# Recognition of flagellar protein FliT by a helical minibinder

The target is the flagellar protein FliT from a Solirubrobacterales bacterium. Its site is a largely helical surface where nonpolar side chains lie among charged ones. Every structure and binding outcome described here is computed, not measured.

Target sequence: MSSAEHGTQQAQTAPYEALARMIERELELTCTRDYEALESLKAEREALIASLPATPPASARAALQRAALMNKRVEIEILRVREALLLDAANVERVGRMARGYSPPRQERRHVEASA

Starting binder, 93 residues: SEEIKKFIKEQSDFMEEKIKEFYESSDDDDDDDIDEAIELAKEIIEFLSKLIEFLESYSEDVISDDYIDYLKNVRENKIIELKLLKLLKAINQ

Here is the predicted structure of the unmutated complex.
Amino acid sequence: MSSAEHGTQQAQTAPYEALARMIERELELTCTRDYEALESLKAEREALIASLPATPPASARAALQRAALMNKRVEIEILRVREALLLDAANVERVGRMARGYSPPRQERRHVEASA
Amino acid sequence: SEEIKKFIKEQSDFMEEKIKEFYESSDDDDDDDIDEAIELAKEIIEFLSKLIEFLESYSEDVISDDYIDYLKNVRENKIIELKLLKLLKAINQ
Repeated sequence: MSSAEHGTQQAQTAPYEALARMIERELELTCTRDYEALESLKAEREALIASLPATPPASARAALQRAALMNKRVEIEILRVREALLLDAANVERVGRMARGYSPPRQERRHVEASA
Repeated sequence: SEEIKKFIKEQSDFMEEKIKEFYESSDDDDDDDIDEAIELAKEIIEFLSKLIEFLESYSEDVISDDYIDYLKNVRENKIIELKLLKLLKAINQ
């Protein structure tokens, strides 16, 4: 009965929801420095954007809002990097670690063992 | 290098203030929030461009190429965000 209308609305909004997921994934790949996977995903994103109508339908508003405003974490990281660079640059190691966007909890040190 | 440090300090103070204002006032679904997000994205892109130039011209031994590549990809993400914000603003205008 209304399956055609439901499918049409999903078809109109699905590309924008996919775009939002691609942008989130690109941020993750950027933070882990997986540039080969990132280049492949960028190509898919550009192809998706090229397939969009010139004027988005009003039904895409919510997905566009999510896609466009998802990257606020990046803004916070940029501010932290700027503050580190404004401090004396005598410690390149600290700047490099902050730029990777993670604290160093990769491998916990069982240092409480009897090491002396 | 003191000129660039002064530029970075001035821009970082400006950017921090604008980001705080955006987050504190953005709980409303107002068109002003979209306009502010557009302006913020433009400012971030410009700051990243200058930061990248600074890091590339200063020293290879001080800042890793991997970090510079990271910043370049962050800038690209903001450029895409800016395009999407403009589309969002154009809906039902």

At the outset, the binder's first helix lies against target Lys72, Leu79, Arg82 and Leu86, and its second against Glu75, Ile78 and Leu85. Its third helix reaches from target Arg33 to Pro56 and Leu64. Each variant carries replacements in the binder and is compared with the parent sequence, the best design so far.

1. Introducing lysine 5 to methionine and phenylalanine 22 to valine leaves predicted affinity essentially unchanged. In the first helix, Met5 rests on target Ala89, whereas the lysine only grazed target Leu86. The smaller Val22 gives up the ring's contact with target Lys72, so gain and loss may cancel.

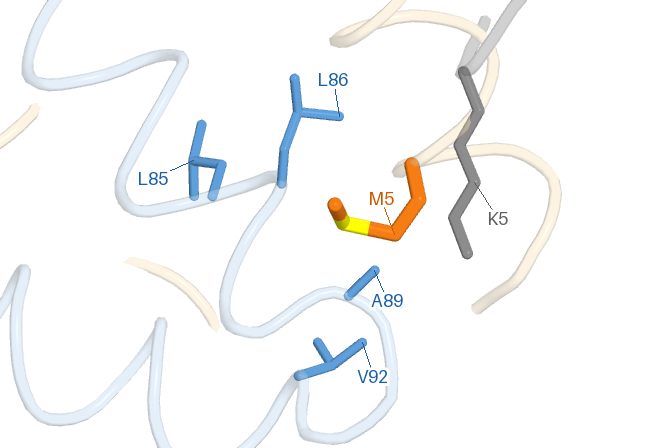
Lysine 5 to methionine near target Leu86 and Ala89, with the old side chain gray, the new one orange and target residues blue, as in all close-ups. In every panel, a dashed line is a polar contact in that particular model; the text follows the consensus of the predictions, so the two can differ.

2. The tyrosine 67 to leucine variant, modelled with the target, seems no different as a binder. This third-helix position loses its hold on target Val81, but binder Tyr70 moves against that valine, perhaps compensating.

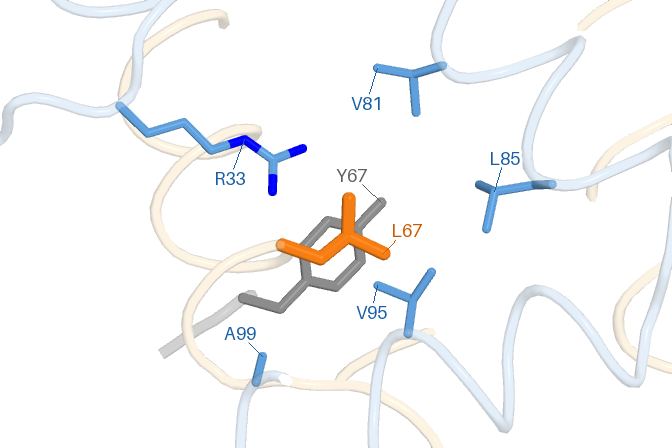
Tyrosine 67 to leucine, with target Arg33, Val81 and Leu85.

3. With lysine 9 to serine and tyrosine 67 to tryptophan, predicted binding stays put. Position 9 is marginal to the interface either way. The larger ring of Trp67 covers target Val81, Ala84 and Leu85 and hydrogen-bonds to Asp88, yet the added contact brings no evident benefit.

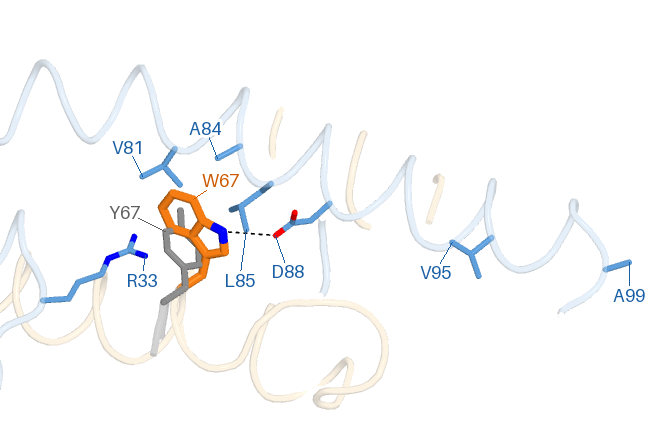
Tyrosine 67 to tryptophan, with target Val81, Ala84, Leu85 and Asp88.

4. On replacement of valine 62 with leucine, binding holds steady in the model. Both side chains lean from a binder loop onto target Val92, a nonpolar contact that apparently accepts either size.

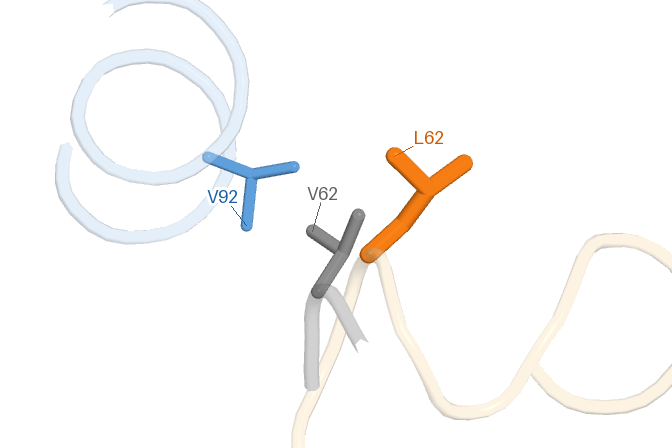
Valine 62 to leucine, beside target Val92.

5. If the binder takes on lysine 9 to serine and tyrosine 70 to histidine, its engagement is expected to be preserved. Ser9 remains peripheral. His70 keeps the tyrosine's contact with target Arg33 but loses Thr30 and the hydrogen bonds to Tyr35 and Glu77, which therefore seem dispensable.

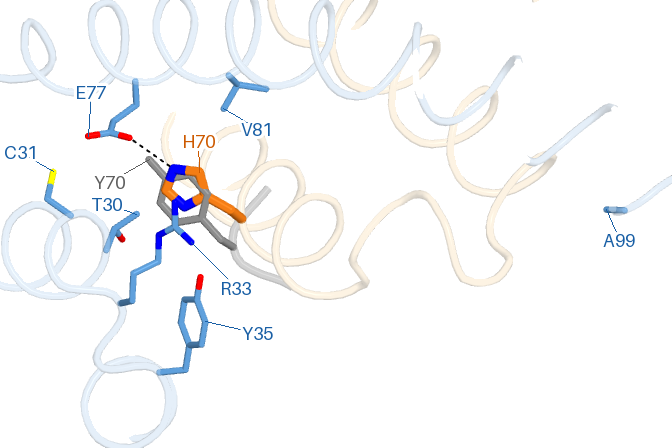
Tyrosine 70 to histidine, with target Thr30, Arg33, Tyr35 and Glu77.

6. Changing lysine 78 to asparagine has little effect on predicted affinity. The short, neutral amide forfeits a salt bridge to target Glu75 and only brushes Asn71 and Val74. The ion pair may be worth little, as is common where water competes for the charges.

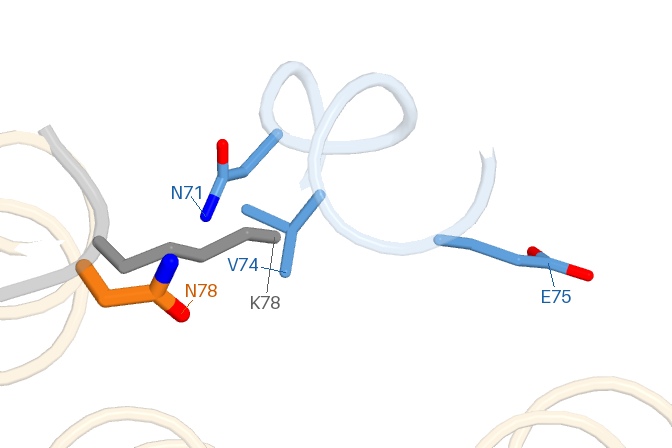
Lysine 78 to asparagine, with target Asn71, Val74 and Glu75.

7. The variant combining lysine 5 to alanine and leucine 40 to methionine appears, in the model, to bind like the parent. Ala5 just reaches target Ala89, and Met40 loses the leucine's faint contact with target Glu75. Neither position had much grip to surrender.

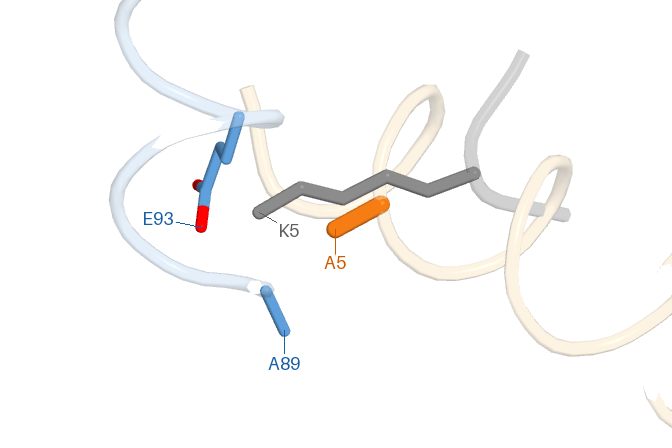
Lysine 5 to alanine near target Ala89 and Glu93, with the old binder laid onto the new pose.

8. For tyrosine 67 to isoleucine with asparagine 92 to glutamine, computed binding stays level. Ile67 trades target Val81 for Leu85, one nonpolar partner for another, and binder Tyr70 again takes up Val81. Either amide at position 92 merely skims target Arg61.

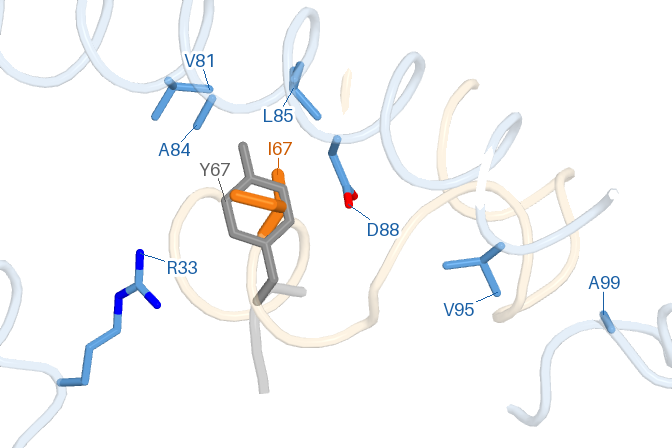
Tyrosine 67 to isoleucine, with target Val81 and Leu85.

9. When phenylalanine 22 goes to methionine, predicted binding holds steady. Contact with target Lys72 disappears, as does the hydrogen bond from neighboring binder Tyr23 to target Glu75. As with valine here, the aromatic ring seems unnecessary.

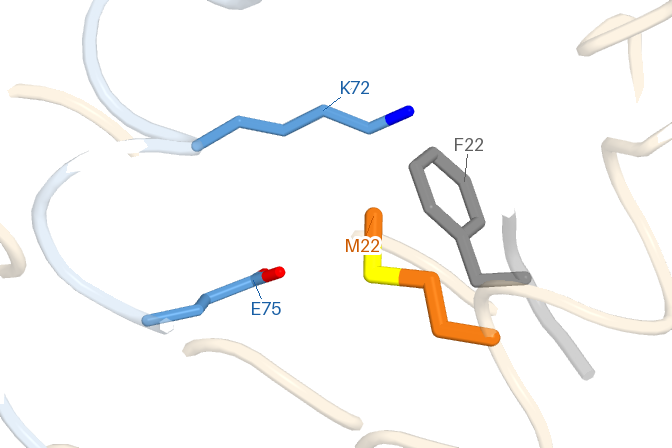
Phenylalanine 22 to methionine, with target Lys72 and Glu75.

10. Should the binder take on tyrosine 67 to phenylalanine, its engagement will likely be preserved. Without the hydroxyl, the ring sits only loosely against target Arg33 and Val81. In this pose, position 67 appears to tolerate varied hydrophobic shapes.

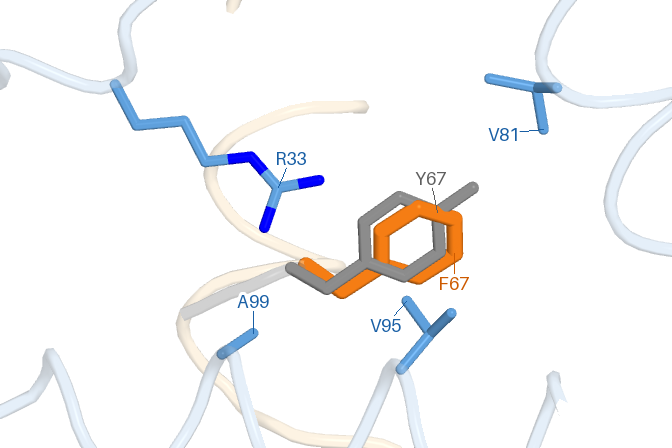
Tyrosine 67 to phenylalanine, with target Arg33 and Val81.

11. Introducing leucine 87 to phenylalanine and leucine 88 to methionine leaves predicted affinity about the same. Near the end of the third helix, Phe87 spreads from target Pro56 onto Leu52 and Leu64. Met88 keeps target Leu64 and Gln65 but releases Arg61. Both replacements retain the nonpolar character that suits this patch.

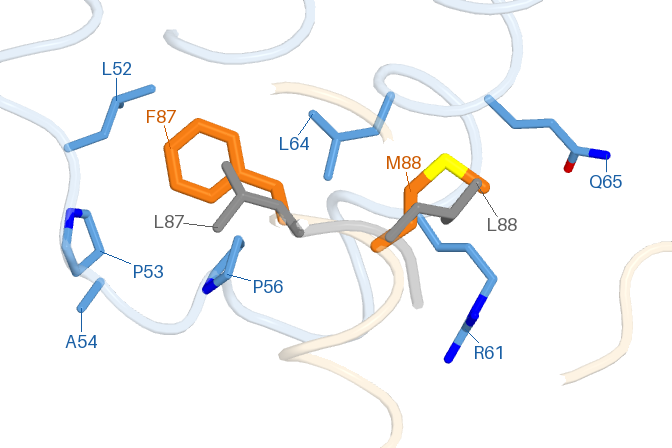
Leucine 87 to phenylalanine and leucine 88 to methionine, with target Leu52, Pro56, Arg61, Leu64 and Gln65.

12. The variant with glutamate 76 to serine and glutamate 81 to arginine, modelled in complex, is seemingly a far stronger binder and becomes the parent sequence. Binder Glu81 lay close to the like charge of target Glu75, whereas Arg81 lies against target Asn71 and hydrogen-bonds to the backbone of Ala68. Ser76 gives up a salt bridge to target Lys42.

The pose also shifts: binder Tyr70 settles onto target Ile78, Val81 and Arg82, while second-helix Ile44, Phe47 and Leu51 lose their contacts. Relief of charge repulsion is a plausible cause of the gain, but neither replacement is tested alone.

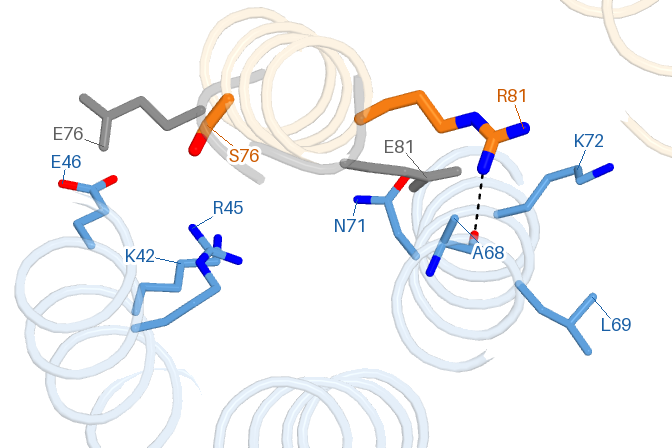
Glutamate 81 to arginine and glutamate 76 to serine, with target Lys42, Arg45, Ala68 and Asn71.

13. With glutamate 16 to valine, predicted binding stays put. In the new parent, binder Glu16 forms a salt bridge with target Arg82. Valine offers only nonpolar contact with that arginine, and the pose adjusts, so this ion pair appears replaceable.

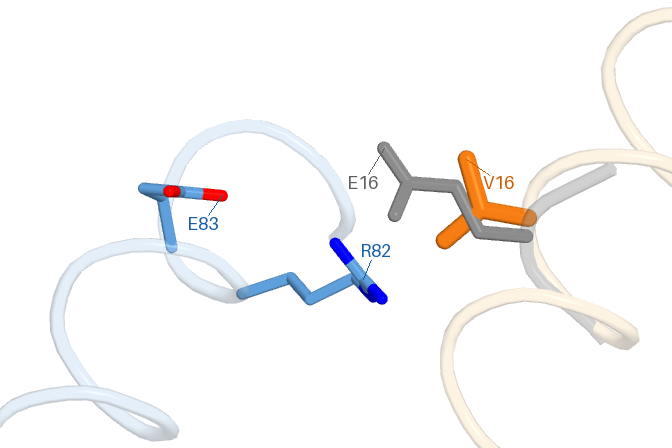
Glutamate 16 to valine, with target Arg82 and Glu83.

14. On changing leucine 87 to tyrosine and alanine 90 to leucine, binding holds steady in the model. Tyr87 adds target Leu52 to its partners Pro56 and Leu64, and Leu90 reaches Pro56 more fully than alanine did. Binder Arg81, however, loses its hydrogen bond to the target backbone. Extra bulk here again yields no net gain.

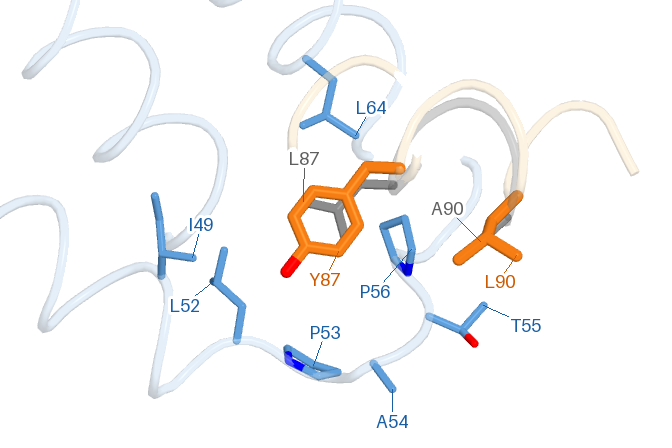
Leucine 87 to tyrosine and alanine 90 to leucine, with target Leu52, Pro56 and Leu64.

15. If the binder takes on tyrosine 70 to alanine and arginine 81 to glutamine, its engagement is predicted to be preserved. Ala70 abandons target Ile78, Leu79, Val81 and Leu85, keeping only Arg82, but the pose shifts and binder Met15, Asp66 and Tyr67 find new contacts nearby. Gln81 hydrogen-bonds to target Asn71 and the Ala68 backbone, suggesting that position 81 need not be positively charged.

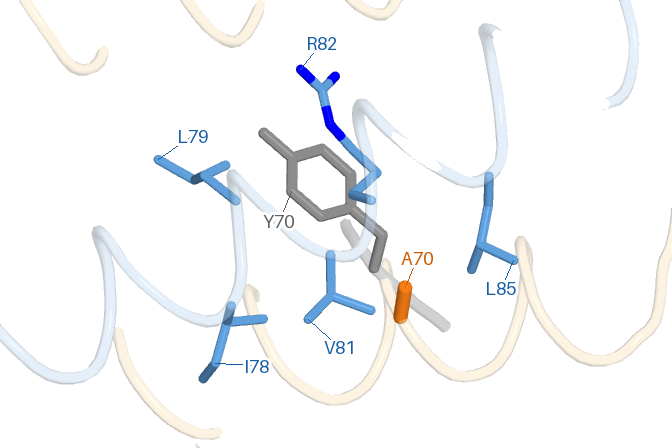
Tyrosine 70 to alanine, with target Ile78, Leu79, Val81, Arg82 and Leu85.

16. Changing glutamate 16 to glutamine leaves predicted affinity much as it is. The amide lies against target Arg82 and substitutes a hydrogen bond for the salt bridge. Like valine, it implies that the charge at this position is optional.

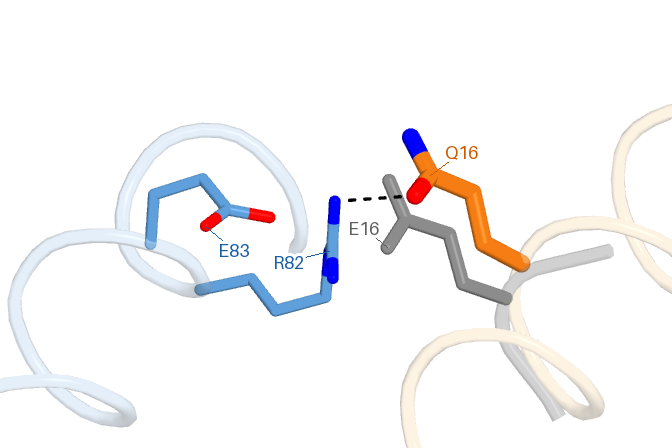
Glutamate 16 to glutamine, with target Arg82 and Glu83.

17. The variant with isoleucine 91 to tryptophan and asparagine 92 to aspartate is, as modelled, a weaker binder. Trp91 adds target Pro57 to the isoleucine's partners Pro56, Ala58 and Arg61, and Asp92 turns a hydrogen bond with Arg61 into a salt bridge. Far away, binder Tyr23 leaves target Lys72. The local contacts do not explain the decline, and neither replacement can be singled out.

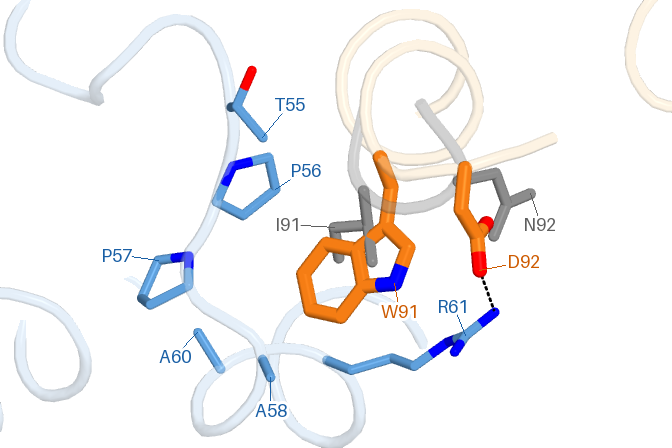
Isoleucine 91 to tryptophan and asparagine 92 to aspartate near target Pro56, Pro57, Ala58 and Arg61, with the old binder laid onto the new pose.

18. With lysine 5 to isoleucine, predicted binding goes down. Neither side chain holds a steady contact with the target, yet the binder adopts a different pose. Variants with methionine or alanine here were tolerated in the earlier parent, and the contacts offer no explanation.

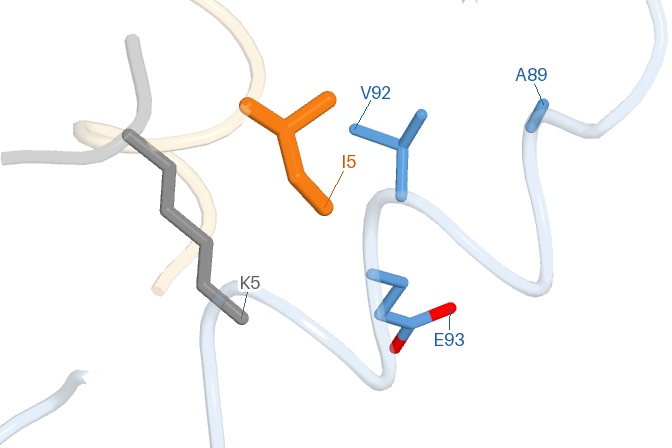
Lysine 5 to isoleucine, with target Ala89, Val92 and Glu93.

19. When serine 12 goes to aspartate, binding rises in the model, and the replacement is kept. Ser12 hydrogen-bonded to target Arg82, whereas Asp12 forms a salt bridge with it and also touches target Leu86. Joining binder Asp13 and Glu16 around the arginine, the new carboxylate probably improves charge complementarity.

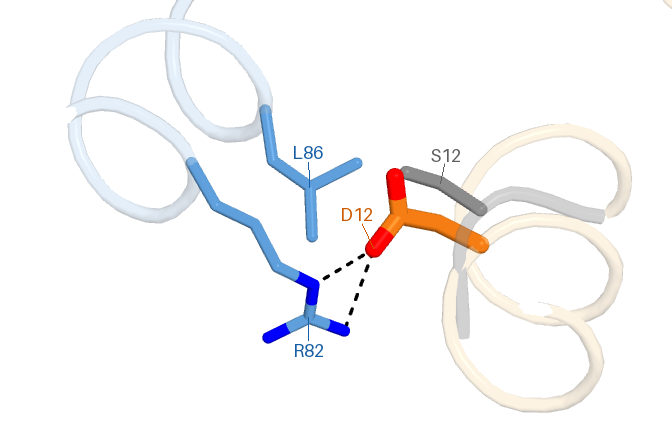
Serine 12 to aspartate, with target Arg82 and Leu86.

The best design carries serine 12 to aspartate, glutamate 76 to serine and glutamate 81 to arginine. It is predicted to bind far better than the starting binder, with a confidently modelled interface.

Final sequence: SEEIKKFIKEQDDFMEEKIKEFYESSDDDDDDDIDEAIELAKEIIEFLSKLIEFLESYSEDVISDDYIDYLKNVRSNKIIRLKLLKLLKAINQ

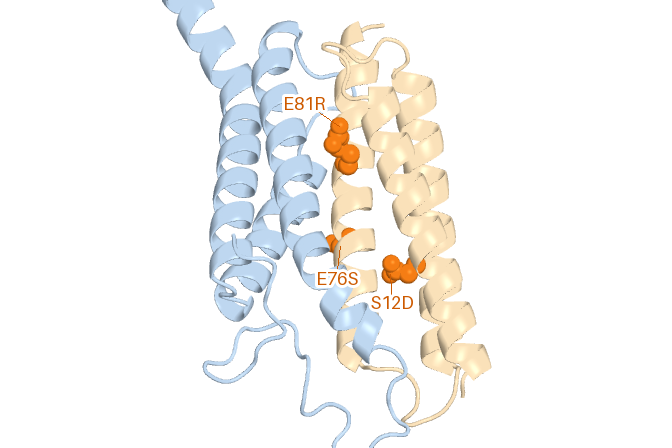
The final complex, with the target pale blue, the binder pale orange and side chains that differ from the start shown as orange spheres.

The predictions favor a binder that respects this target's charges. An acid at binder position 12 suits target Arg82, while nearby position 16 also accepts neutral residues. Position 81 is best given a long hydrogen-bond donor, arginine or apparently glutamine, facing target Ala68 and Asn71. The favored designs pair it with serine at position 76.

Nonpolar side chains carry much of the remaining modelled interface. Binder Tyr67 and Tyr70 cover the target helix from Ile78 to Ala89, although neither ring proves indispensable in the variants tried. Binder Leu84, Leu87, Leu88 and Ile91 line the patch formed by target Pro56, Leu64, Ala67 and Ala68, where medium-sized aliphatic residues suffice.

The predictions argue against the original pair of glutamates at positions 76 and 81, with suspicion falling on the acid beside target Glu75. They also disfavor isoleucine at position 5 and the combination of Trp91 with Asp92, and they show no reward for added bulk alone.